Substitutions in a Two-Helix Minibinder Against an OmpR/PhoB-Type Domain

The target is an OmpR/PhoB-type domain-containing protein from Streptomyces, a member of a family best known for bacterial regulators that bind DNA. The binder is a minibinder of 64 residues. Everything said here about structure and binding comes from computer prediction, and none of it has been measured.

Target sequence: MPLVDLSEAAPRAVRTAGADEVVTYPVSAVLSLHRERTVTLLRTLRSQHVLPALSHRWGSEKAYGALLHAPGAPLTVLDVPGPRWVVGLEQRVRALSNISAVMVLAPEGTDSVALLRAGAVNVVPRDTPPKELAGRIVAERRWLDARPARRRTARAAPGHRSPRLRQASQLTLMDIICSAARPWCCHELCLLLGTAAEPMNRRALRARVARLDERLAADGLSVDCATQWGRTAFLGLTASREENRPQRGRSRKGCS

Starting binder sequence: SKDKDLIQAAKNFFNFLKDLIEEFSRELSSSSGITPETVREFLEILERQIDRDIDVAEYIKEND

Predicted structure:
């Protein structure tokens, strides 16, 4: 991935008001549903001085971790290179918008209003001239930076990292669940954590949650789940309901 | 030129506005009808897009 470390090659400073100079990028990440047009996009953004800090494929947990730990409100450009990637796009936007502001770079035939209703902050046609694209990115960055400084603290993990959470994938899953603007439905998590071609299998997601739940139990915590009419929602972390009982089976509602 | 870029941005805004009006019309015609919450949603989308297009116009003027 020759473009993954763009932030180290030629950092562009977008200064925030304040006592200390902080290097910020207008775009926190470019996420590509397919990389066929990614190099051209990155060259355009570079030419307009709006380079992303990171560029990854959809499903990259490294990208999600970076978004969740960004110093300000993150902005993701969702790179949709062609019409065949529009199928299911609304649901992907809904999922991604739970952890980042989303600007969709959309091909012809995309229902822009549906994407805005799903939670995108902007939808920009792929054929938009470079200067206009840069202007839209700068505008979104400006509006995000004007928001109150504390908008993410309520959704963050309890500020505690368990010594038993050693795997990056488990830390990322915990952060995703805890940082959401709204509760995750199971399908949204499957979409987010799968590939652009295929959502994660529901059984695989449940297994990941169960392993996270086991690791959290030592600290008296569990994943807060609710199931209603066959739909499971993930609400964050909660005190373990069976904190003083052996955790042999998965008897918790919606967590196993 | 700057004038060409501004005209193109205006065209993009009016294409968006046409799409928004068409979607709102579909909601009006739906069997469930339109609710105050749906009206608020469409007005918020419109307001946000207007605010962004003003910023884009300023950006284009400032960044030949």
């Amino acid at each position: 991935m020759p473009l993954v470390d763009l932030s180290e090659a030629a950092p562009r400073a977008v200064r925030t008001a304040g006592a200390d100079e902080v290097v910020t990028y207008p775009v926190s990440a470019v996420l590509s549903l397919h990389r066929e047009r990614t190099v051209t996009l990155l060259r355009t953004l570079r030419s307009q001085h709006v380079l992303p800090a990171l560029s990854h494929r959809w499903g990259s947990e490294k990208a999600y971790g970076a978004l969740l730990h960004a110093p300000g409100a993150p902005l993701t450009v969702l790179d949709v290179p062609g019409p065949r990637w529009v199928v299911g796009l609304e649901q992907r936007v809904r999922a991604l918008s739970n952890i980042s502001a989303v600007m969709v770079l959309a091909p012809e035939g995309t229902d822009s209003v549906a994407l805005l209703r799903a939670g995108a902050v902007n939808v920009v046609p792929r054929d938009t001239p470079p200067k206009e694209l840069a202007g839209r990115i700068v505008a979104e960055r400006r509006w995000l930076d004007a928001r109150p400084a504390r908008r993410r603290t309520a959704r963050a993990a309890p500020g505690h990292r368990s010594p038993r959470l050693r795997q990056a994938s488990q830390l990322t899953l915990m952060d995703i669940i805890c940082s959401a603007a709204r509760p995750w439905c199971c399908h949204e998590l499957c979409l987010l954590l799968g590939t652009a071609a295929e959502p994660m299998n529901r059984r695989a997601l449940r297994a990941r949650v169960a392993r996270l739940d086991e690791r959290l139990a030592a600290d008296g915590l569990s994943v807060d789940c609710a199931t209603q009419w066959g739909r499971t929602a993930f609400l964050g972390l909660t005190a373990s309901r069976e904190e003083n009982r052996p955790q042999r089976g998965r008897s918790r509602k919606g967590c196993s | 030129s700057k004038d060409k870029d501004l005209i193109q941005a205006a065209k993009n805004f009016f294409n968006f506005l046409k799409d928004l009006i068409e979607e709102f019309s579909r909601e009006l015609s739906s069997s469930s009808g339109i609710t105050p919450e749906t009206v608020r949603e469409f007005l918020e989308i419109l307001e946000r897009q207007i605010d962004r297009d003003i910023d884009v116009a300023e950006y284009i003027k400032e960044n030949d």

The site on the target combines greasy and charged patches. V113, L116 and R117 lie on one helix. P129 sits in a loop just before a helical stretch that runs from K131 and E132 through A134, G135, R136, V138, A139 and E140 to R142 and W143. The starting binder met this surface with two helices. On helix 1, F16 and L20 lay against L116 and V113, while E23 and E27 formed salt bridges with R117. On helix 2, E41 paired with R117, R52 with E140 and D55 with R142, and Y59 covered K131, A134, G135 and V138.

In each trial, one or more substitutions were made in the best design so far. They were carried forward only if the new variant was predicted to be better; otherwise the next trial returned to the same parent.

1. Relative to the best design so far, L20M/Q49W/D55Y was predicted to disfavor complex formation with the target, and by a wide margin, so the starting design was retained. On helix 1, M20 still rested against V113, as L20 had. On helix 2, Q49 had only grazed N122, whereas W49 lay against L116. D55 had formed a salt bridge with R142, a hydrogen bond to W143 and a contact with A139; Y55 lay against L6, V138, A139 and R142 instead. The loss of a negative charge facing R142 may have mattered, though the three substitutions were not separated.

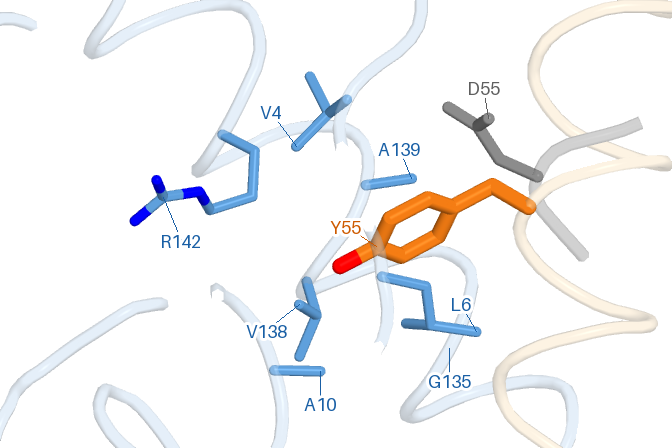
Close-up of D55Y, with the old side chain gray, the new one orange and the target's V4, L6, A10, G135, V138, A139 and R142 blue. Throughout, dashed lines are the polar contacts of just the one model drawn; a bond that most other predictions lack is treated as absent in the text.

2. Consider E41D/I45Y/D55H, which was predicted to worsen binding greatly; none of the three was kept. All sit on helix 2. E41 had paired with R117, I45 had lain against L116 and R117, and D55 had bonded with R142 and W143. The variant could not be placed reliably on the target, so its new contacts cannot be read. One plausible cost is at position 55, where histidine lacks the firm negative charge that aspartate offers R142.

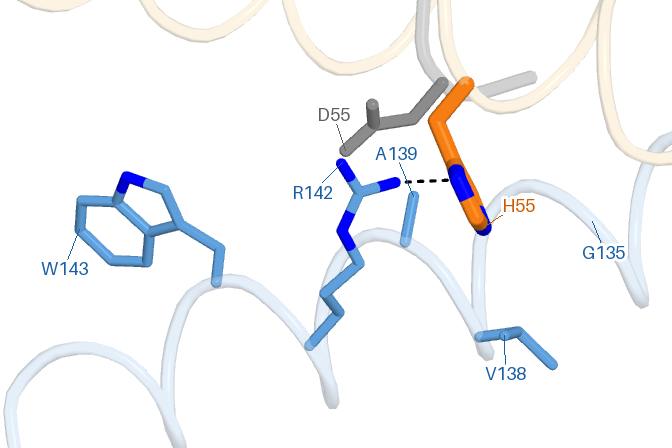
Close-up of D55H with the target's G135, V138, A139, R142 and W143.

3. Think of R52Q, a single substitution on helix 2, as a predicted downgrade to binding, and a large one. R52 was therefore retained. It had touched A139, E140 and W143 and formed a salt bridge with E140. Q52 touched the same three residues but had only a hydrogen bond to E140, and nearby D55 lost its contact with A139. With so much of the local contact preserved, the interface does not fully explain so large a drop.

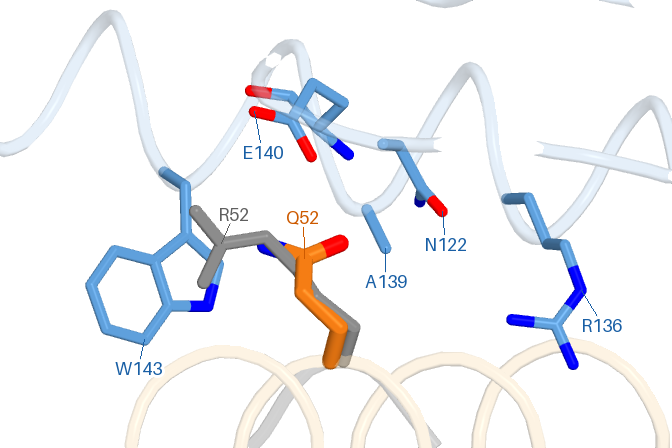
Close-up of R52Q with the target's N122, R136, A139, E140 and W143.

4. Here is what A9G/R48F/Q49D did to this binder in the predictions: it lowered affinity sharply, and the parent stood. A9, on helix 1, had been only lightly in touch with E132 and R136. On helix 2, R48 had brushed A120 and V121, and Q49 had brushed N122. No dependable placement was obtained for the variant. Because all three original contacts were slight, they do not explain the size of the loss, nor do they show which substitution was responsible.

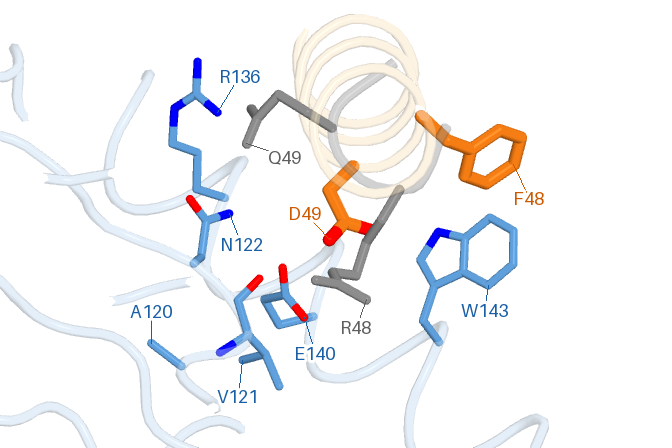
Close-up of R48F and Q49D, with the variant laid onto the earlier design's pose, beside the target's A120, V121, N122, R136, E140 and W143.

5. It seems that the D64S variant would bind the target more strongly than the best design so far, according to the prediction, and S64 was carried forward. Residue 64 is the last in the chain, in the loop after helix 2. The backbone of D64 had made a hydrogen bond to K131; S64 kept only a faint contact with that lysine. The listed contacts therefore do not explain the gain, since the change removed a bond and a negative charge near a positive residue.

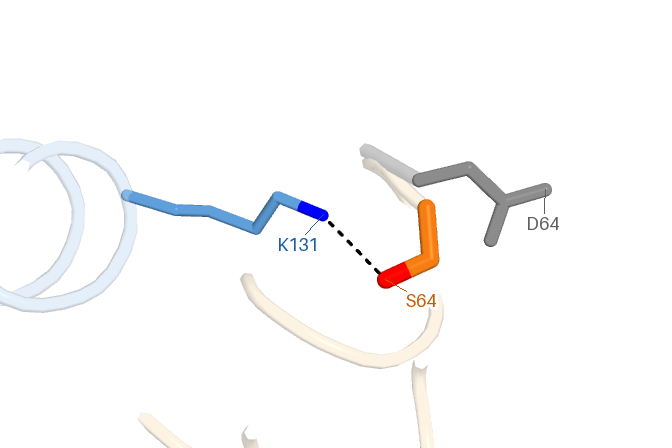
Close-up of D64S with the target's K131.

6. Relative to the best design so far, Q8M alone was predicted to disfavor complex formation with the target, by a plain margin, so Q8 was retained. This helix 1 position faces P129, and both glutamine and methionine rested against that proline. Elsewhere, N12 gained a packing contact with E132, while Y59 lost its contact with K131. That lost contact may have contributed, but the near-identical local picture at position 8 leaves the result largely unexplained.

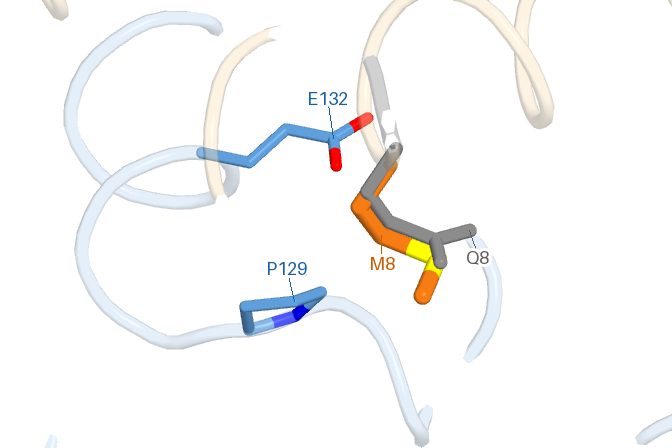
Close-up of Q8M with the target's P129 and E132.

7. Consider Q8M/E27L/R52Y, which was predicted to worsen binding greatly and was not kept. M8 again lay against P129. On helix 1, E27 had formed a salt bridge with R117, and L27 found no lasting partner on the target. On helix 2, Y52 kept the contacts of R52 with A139, E140 and W143 but exchanged its salt bridge with E140 for a hydrogen bond. N12 gained contact with E132, while F42 lost its packing against R117. The loss of that aromatic contact may be part of the cost, though the trial cannot assign it.

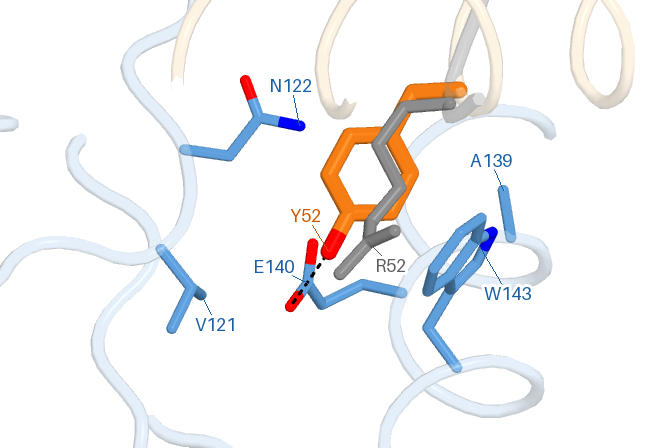
Close-up of R52Y with the target's V121, N122, A139, E140 and W143.

8. Think of D19S/F42I/N63Q as a predicted downgrade to binding, of plain size; the parent was retained. On helix 1, D19 had only skimmed V113, and S19 did the same. On helix 2, F42 had rested against R117, but I42 held no stable contact. N63 had made a hydrogen bond to K131 through its backbone, whereas Q63 simply lay against that lysine. The smaller, nonaromatic isoleucine may have been a poorer partner for R117, though the changes were made together.

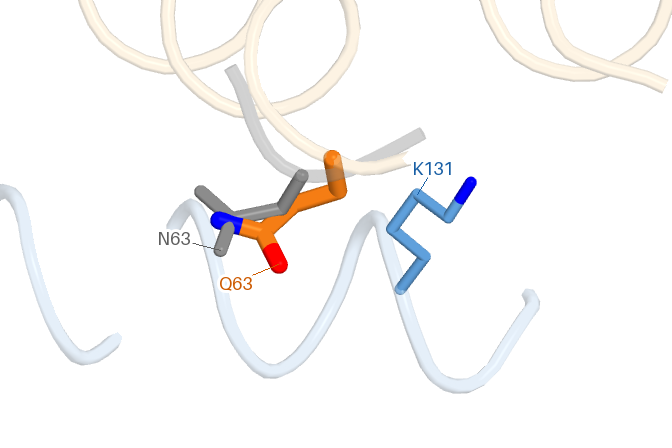
Close-up of N63Q with the target's K131.

9. Here is what A9K/E41D/Y59N did to this binder in the predictions: it lowered affinity by a large margin, and none of it was kept. K9 stayed in slight contact with E132. D41, one carbon shorter than glutamate, merely brushed R117, where E41 had formed a salt bridge. Y59 had covered K131, A134, G135 and V138; N59 made only a hydrogen bond to R142. R52 gained a hydrogen bond to the backbone of V121, but D5, Q8 and N12 lost their contacts with K131, P129 and E132. Asparagine is probably too small and polar to replace tyrosine's broad packing.

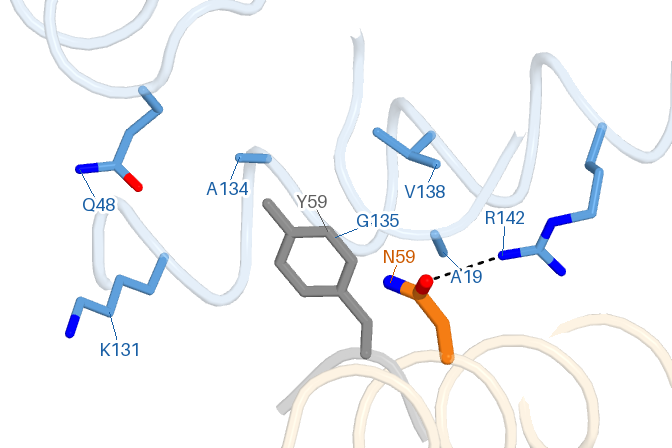
Close-up of Y59N with the target's A19, Q48, K131, A134, G135, V138 and R142.

10. It seems that the E27D/F42I/Y59F variant would bind the target much less strongly than the best design so far, as modelled, so the parent was retained. E27 had paired with R117, F42 had lain against the same arginine, and Y59 had covered K131, A134, G135 and V138. The variant's position on the target was too uncertain to show what replaced these contacts. Losing the aromatic ring at position 42 may have hurt, but phenylalanine at 59 differs from tyrosine only by a hydroxyl, and its share is unknown.

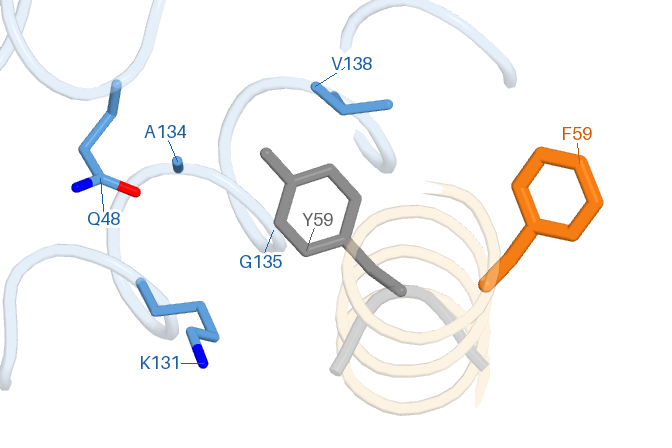
Close-up of Y59F, with the variant laid onto the earlier design's pose, beside the target's Q48, K131, A134, G135 and V138.

11. Relative to the best design so far, F16L/V56L/Y59F was predicted to disfavor complex formation with the target strongly, and it was set aside. On helix 1, F16 had rested against L116. On helix 2, V56 had touched R136, and Y59 had spread over K131, A134, G135 and V138. Again, the prediction gave no trustworthy arrangement for the variant. Leucine is smaller than phenylalanine and may fill the space beside L116 less well, but the trial does not isolate that effect.

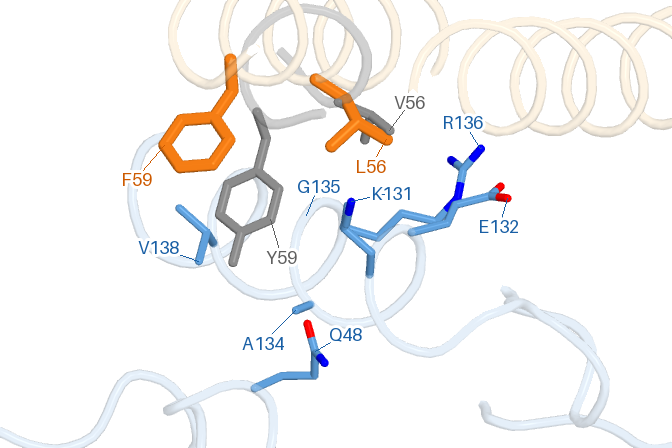
Close-up of Y59F and V56L, with the variant laid onto the earlier design's pose, beside the target's Q48, K131, E132, A134, G135, R136 and V138.

12. Consider A9R/N12D/D19G, all on helix 1, which was predicted to worsen binding greatly; the parent stood. A9 had lightly met E132 and R136, N12 had made a hydrogen bond to E132, and D19 had skimmed V113. The variant's contacts could not be determined with any confidence. A likely problem is N12D, which would set a negative charge near the negative charge of E132, though the other two substitutions may share the blame.

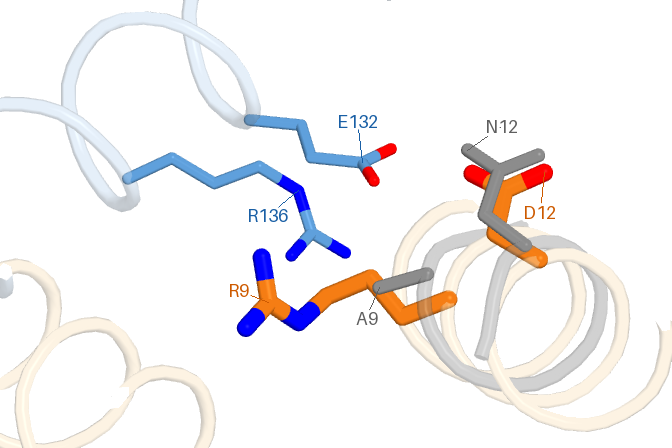
Close-up of A9R and N12D, with the variant laid onto the earlier design's pose, beside the target's E132 and R136.

13. Think of N12S/L20Y/D51V as a large predicted downgrade to binding, and none of it was kept. On helix 1, N12 had made a hydrogen bond to E132 and L20 had rested against V113. On helix 2, D51 had lain against W143. What took their place is unknown, because the variant had no reliable placement. Tyrosine is bulkier and more polar than leucine and may suit the space beside V113 poorly, but any of the three could have contributed.

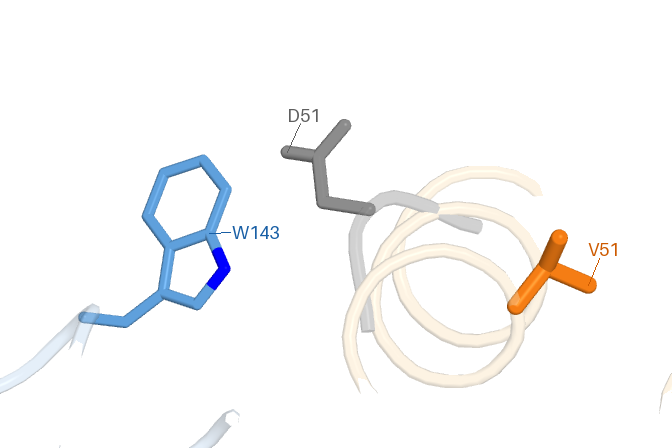
Close-up of D51V, with the variant laid onto the earlier design's pose, beside the target's W143.

14. Here is what D51I, made alone, did to this binder in the predictions: it lowered affinity by a large margin, so D51 was retained. This residue lies on helix 2 against W143. With isoleucine there, the complex could no longer be modelled dependably. A greasy side chain might have been expected to suit an aromatic neighbor, so the recorded contact does not explain the result. The loss of negative charge beside an arginine-rich surface is one possibility.

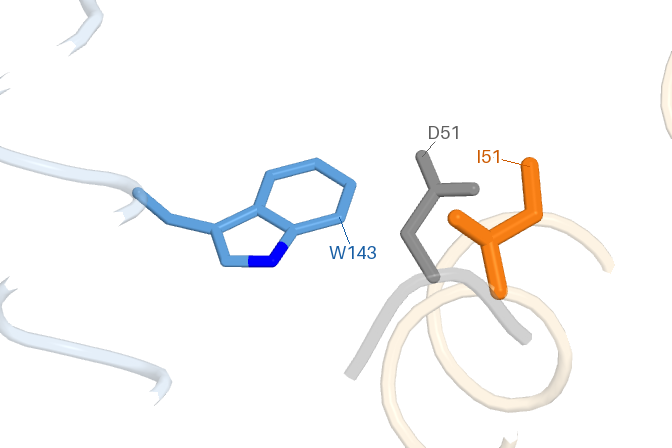
Close-up of D51I with the target's W143.

15. It seems that the A9L/N12H/D19A variant would bind the target more strongly than the best design so far, by prediction, and all three substitutions were carried forward. On helix 1, L9 lay firmly against E132, which A9 had met only lightly. H12 kept the hydrogen bond to E132 and added contact with T128. A19 stayed in faint contact with S112 and V113. V56 gained contact with G135, while D53 lost its salt bridge with R136 and D55 its contact with A139. The larger side chains at 9 and 12 may have extended the interface, but the gain belongs to the set.

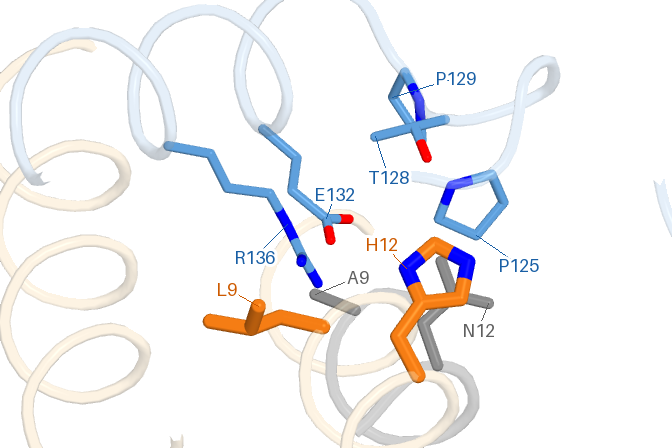
Close-up of N12H and A9L with the target's P125, T128, P129, E132 and R136.

16. Relative to the best design so far, Q8M/E27L/R52I was predicted to favor complex formation with the target, and all three were carried forward. M8 kept the contact with P129. L27 only grazed R117, giving up the salt bridge of E27. I52 gave up the salt bridge with E140 but lay against A139, E140 and W143. F42 gained contact with V113, and Q49 gained a hydrogen bond to the backbone of V121. Isoleucine's nonpolar surface may suit A139 and W143, although the trial does not isolate it from the other two changes.

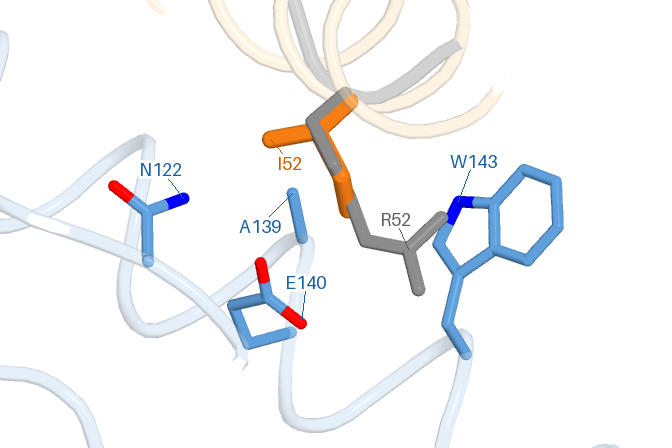
Close-up of R52I with the target's N122, A139, E140 and W143.

17. Consider M8I/F16H/I45Y, which was predicted to worsen binding greatly, so M8, F16 and I45 were retained. I8 still lay against P129. H16 only skimmed L116, where F16 had packed well, and Y45 kept contact with L116 but not R117. D53 regained a salt bridge with R136, yet H12 lost contact with P125, L20 with V113, and E41 its packing, though not its salt bridge, with R117. Histidine is smaller and more polar than phenylalanine, which probably suits L116 less well.

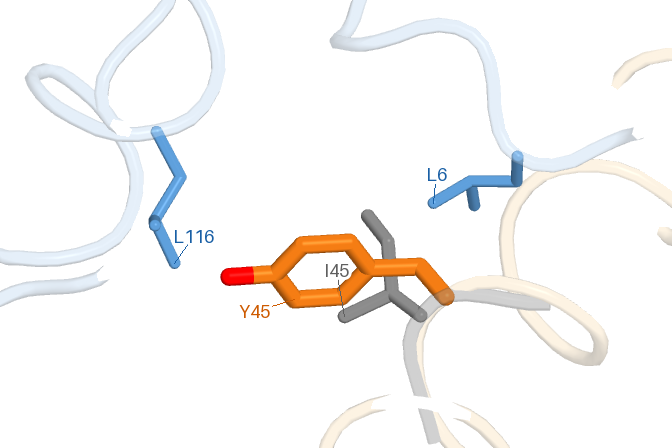
Close-up of I45Y, with the old binder laid onto the new pose, beside the target's L6 and L116.

18. Think of A19K as a neutral edit for binding in the predictions: it came out about level with the best design so far and was not carried forward. On helix 1, A19 had lightly met S112 and V113, and K19 met the same pair and T110 just as lightly. A position with so little contact probably has little influence, which would fit the result.

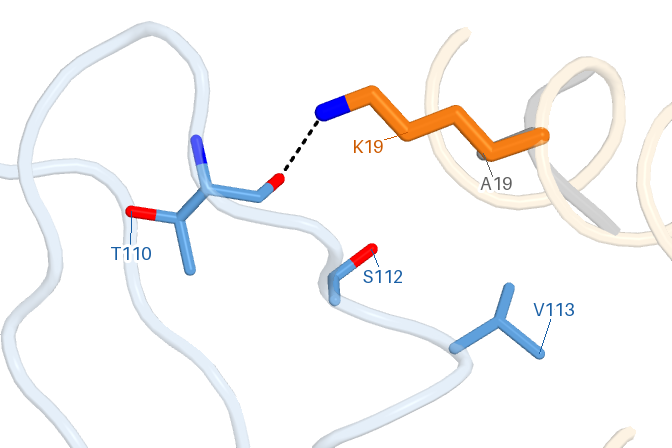
Close-up of A19K with the target's T110, S112 and V113.

The overall best design was therefore the one from trial 16, which carries Q8M, A9L, N12H, D19A, E27L, R52I and D64S. It was predicted to be far better than the starting design, with a confidently modelled interface.

Final binder sequence: SKDKDLIMLAKHFFNFLKALIEEFSRLLSSSSGITPETVREFLEILERQIDIDIDVAEYIKENS

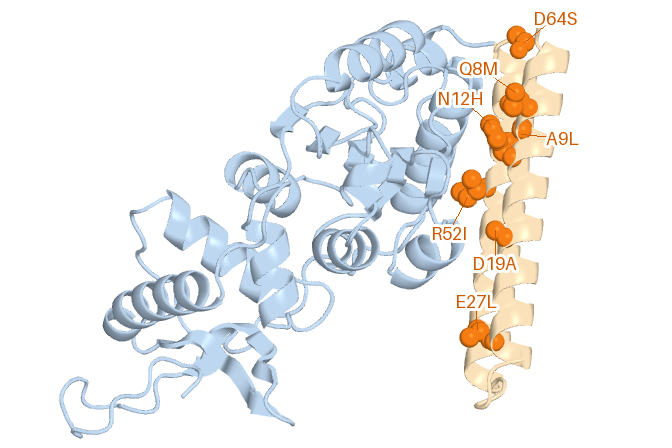
The whole final complex, with the target pale blue, the binder pale orange and the side chains that differ from the start shown as orange spheres.

What this target wants from a binder, as far as the predictions show, is a greasy core framed by well-placed charges. On helix 1, they favor F16 against L116 and L20 against V113; replacements at both positions appeared only in losing sets. On helix 2, F42 and I45 serve V113, L116 and R117, and Y59 covers K131, A134, G135 and V138. Broad nonpolar or aromatic side chains are favored here, and small or strongly polar ones look risky.

The charges matter in particular places. E23 and E41 pair with R117, and D55 pairs with R142 and bonds to W143. Shortening E41 or replacing D55 accompanied large predicted losses, always alongside other changes. D51 has firmer support, because D51I failed alone. R48, in the final design, pairs with E140 and bonds to the backbone of V121, although it also sits near the like charge of R147.

Near E132, the predictions favor L9 and H12 together, while an added negative charge at 12 is best avoided. Position 52 depends on its setting: glutamine failed alone and tyrosine failed in a set, yet isoleucine succeeded in a set. Methionine at 8 was worse alone but part of a better combination later, and leucine at 27 likewise appeared in both a losing and a winning set. These residues are best judged together. Position 19 appears tolerant of alanine or lysine, and serine at 64 was favored on its own for reasons the contacts do not reveal.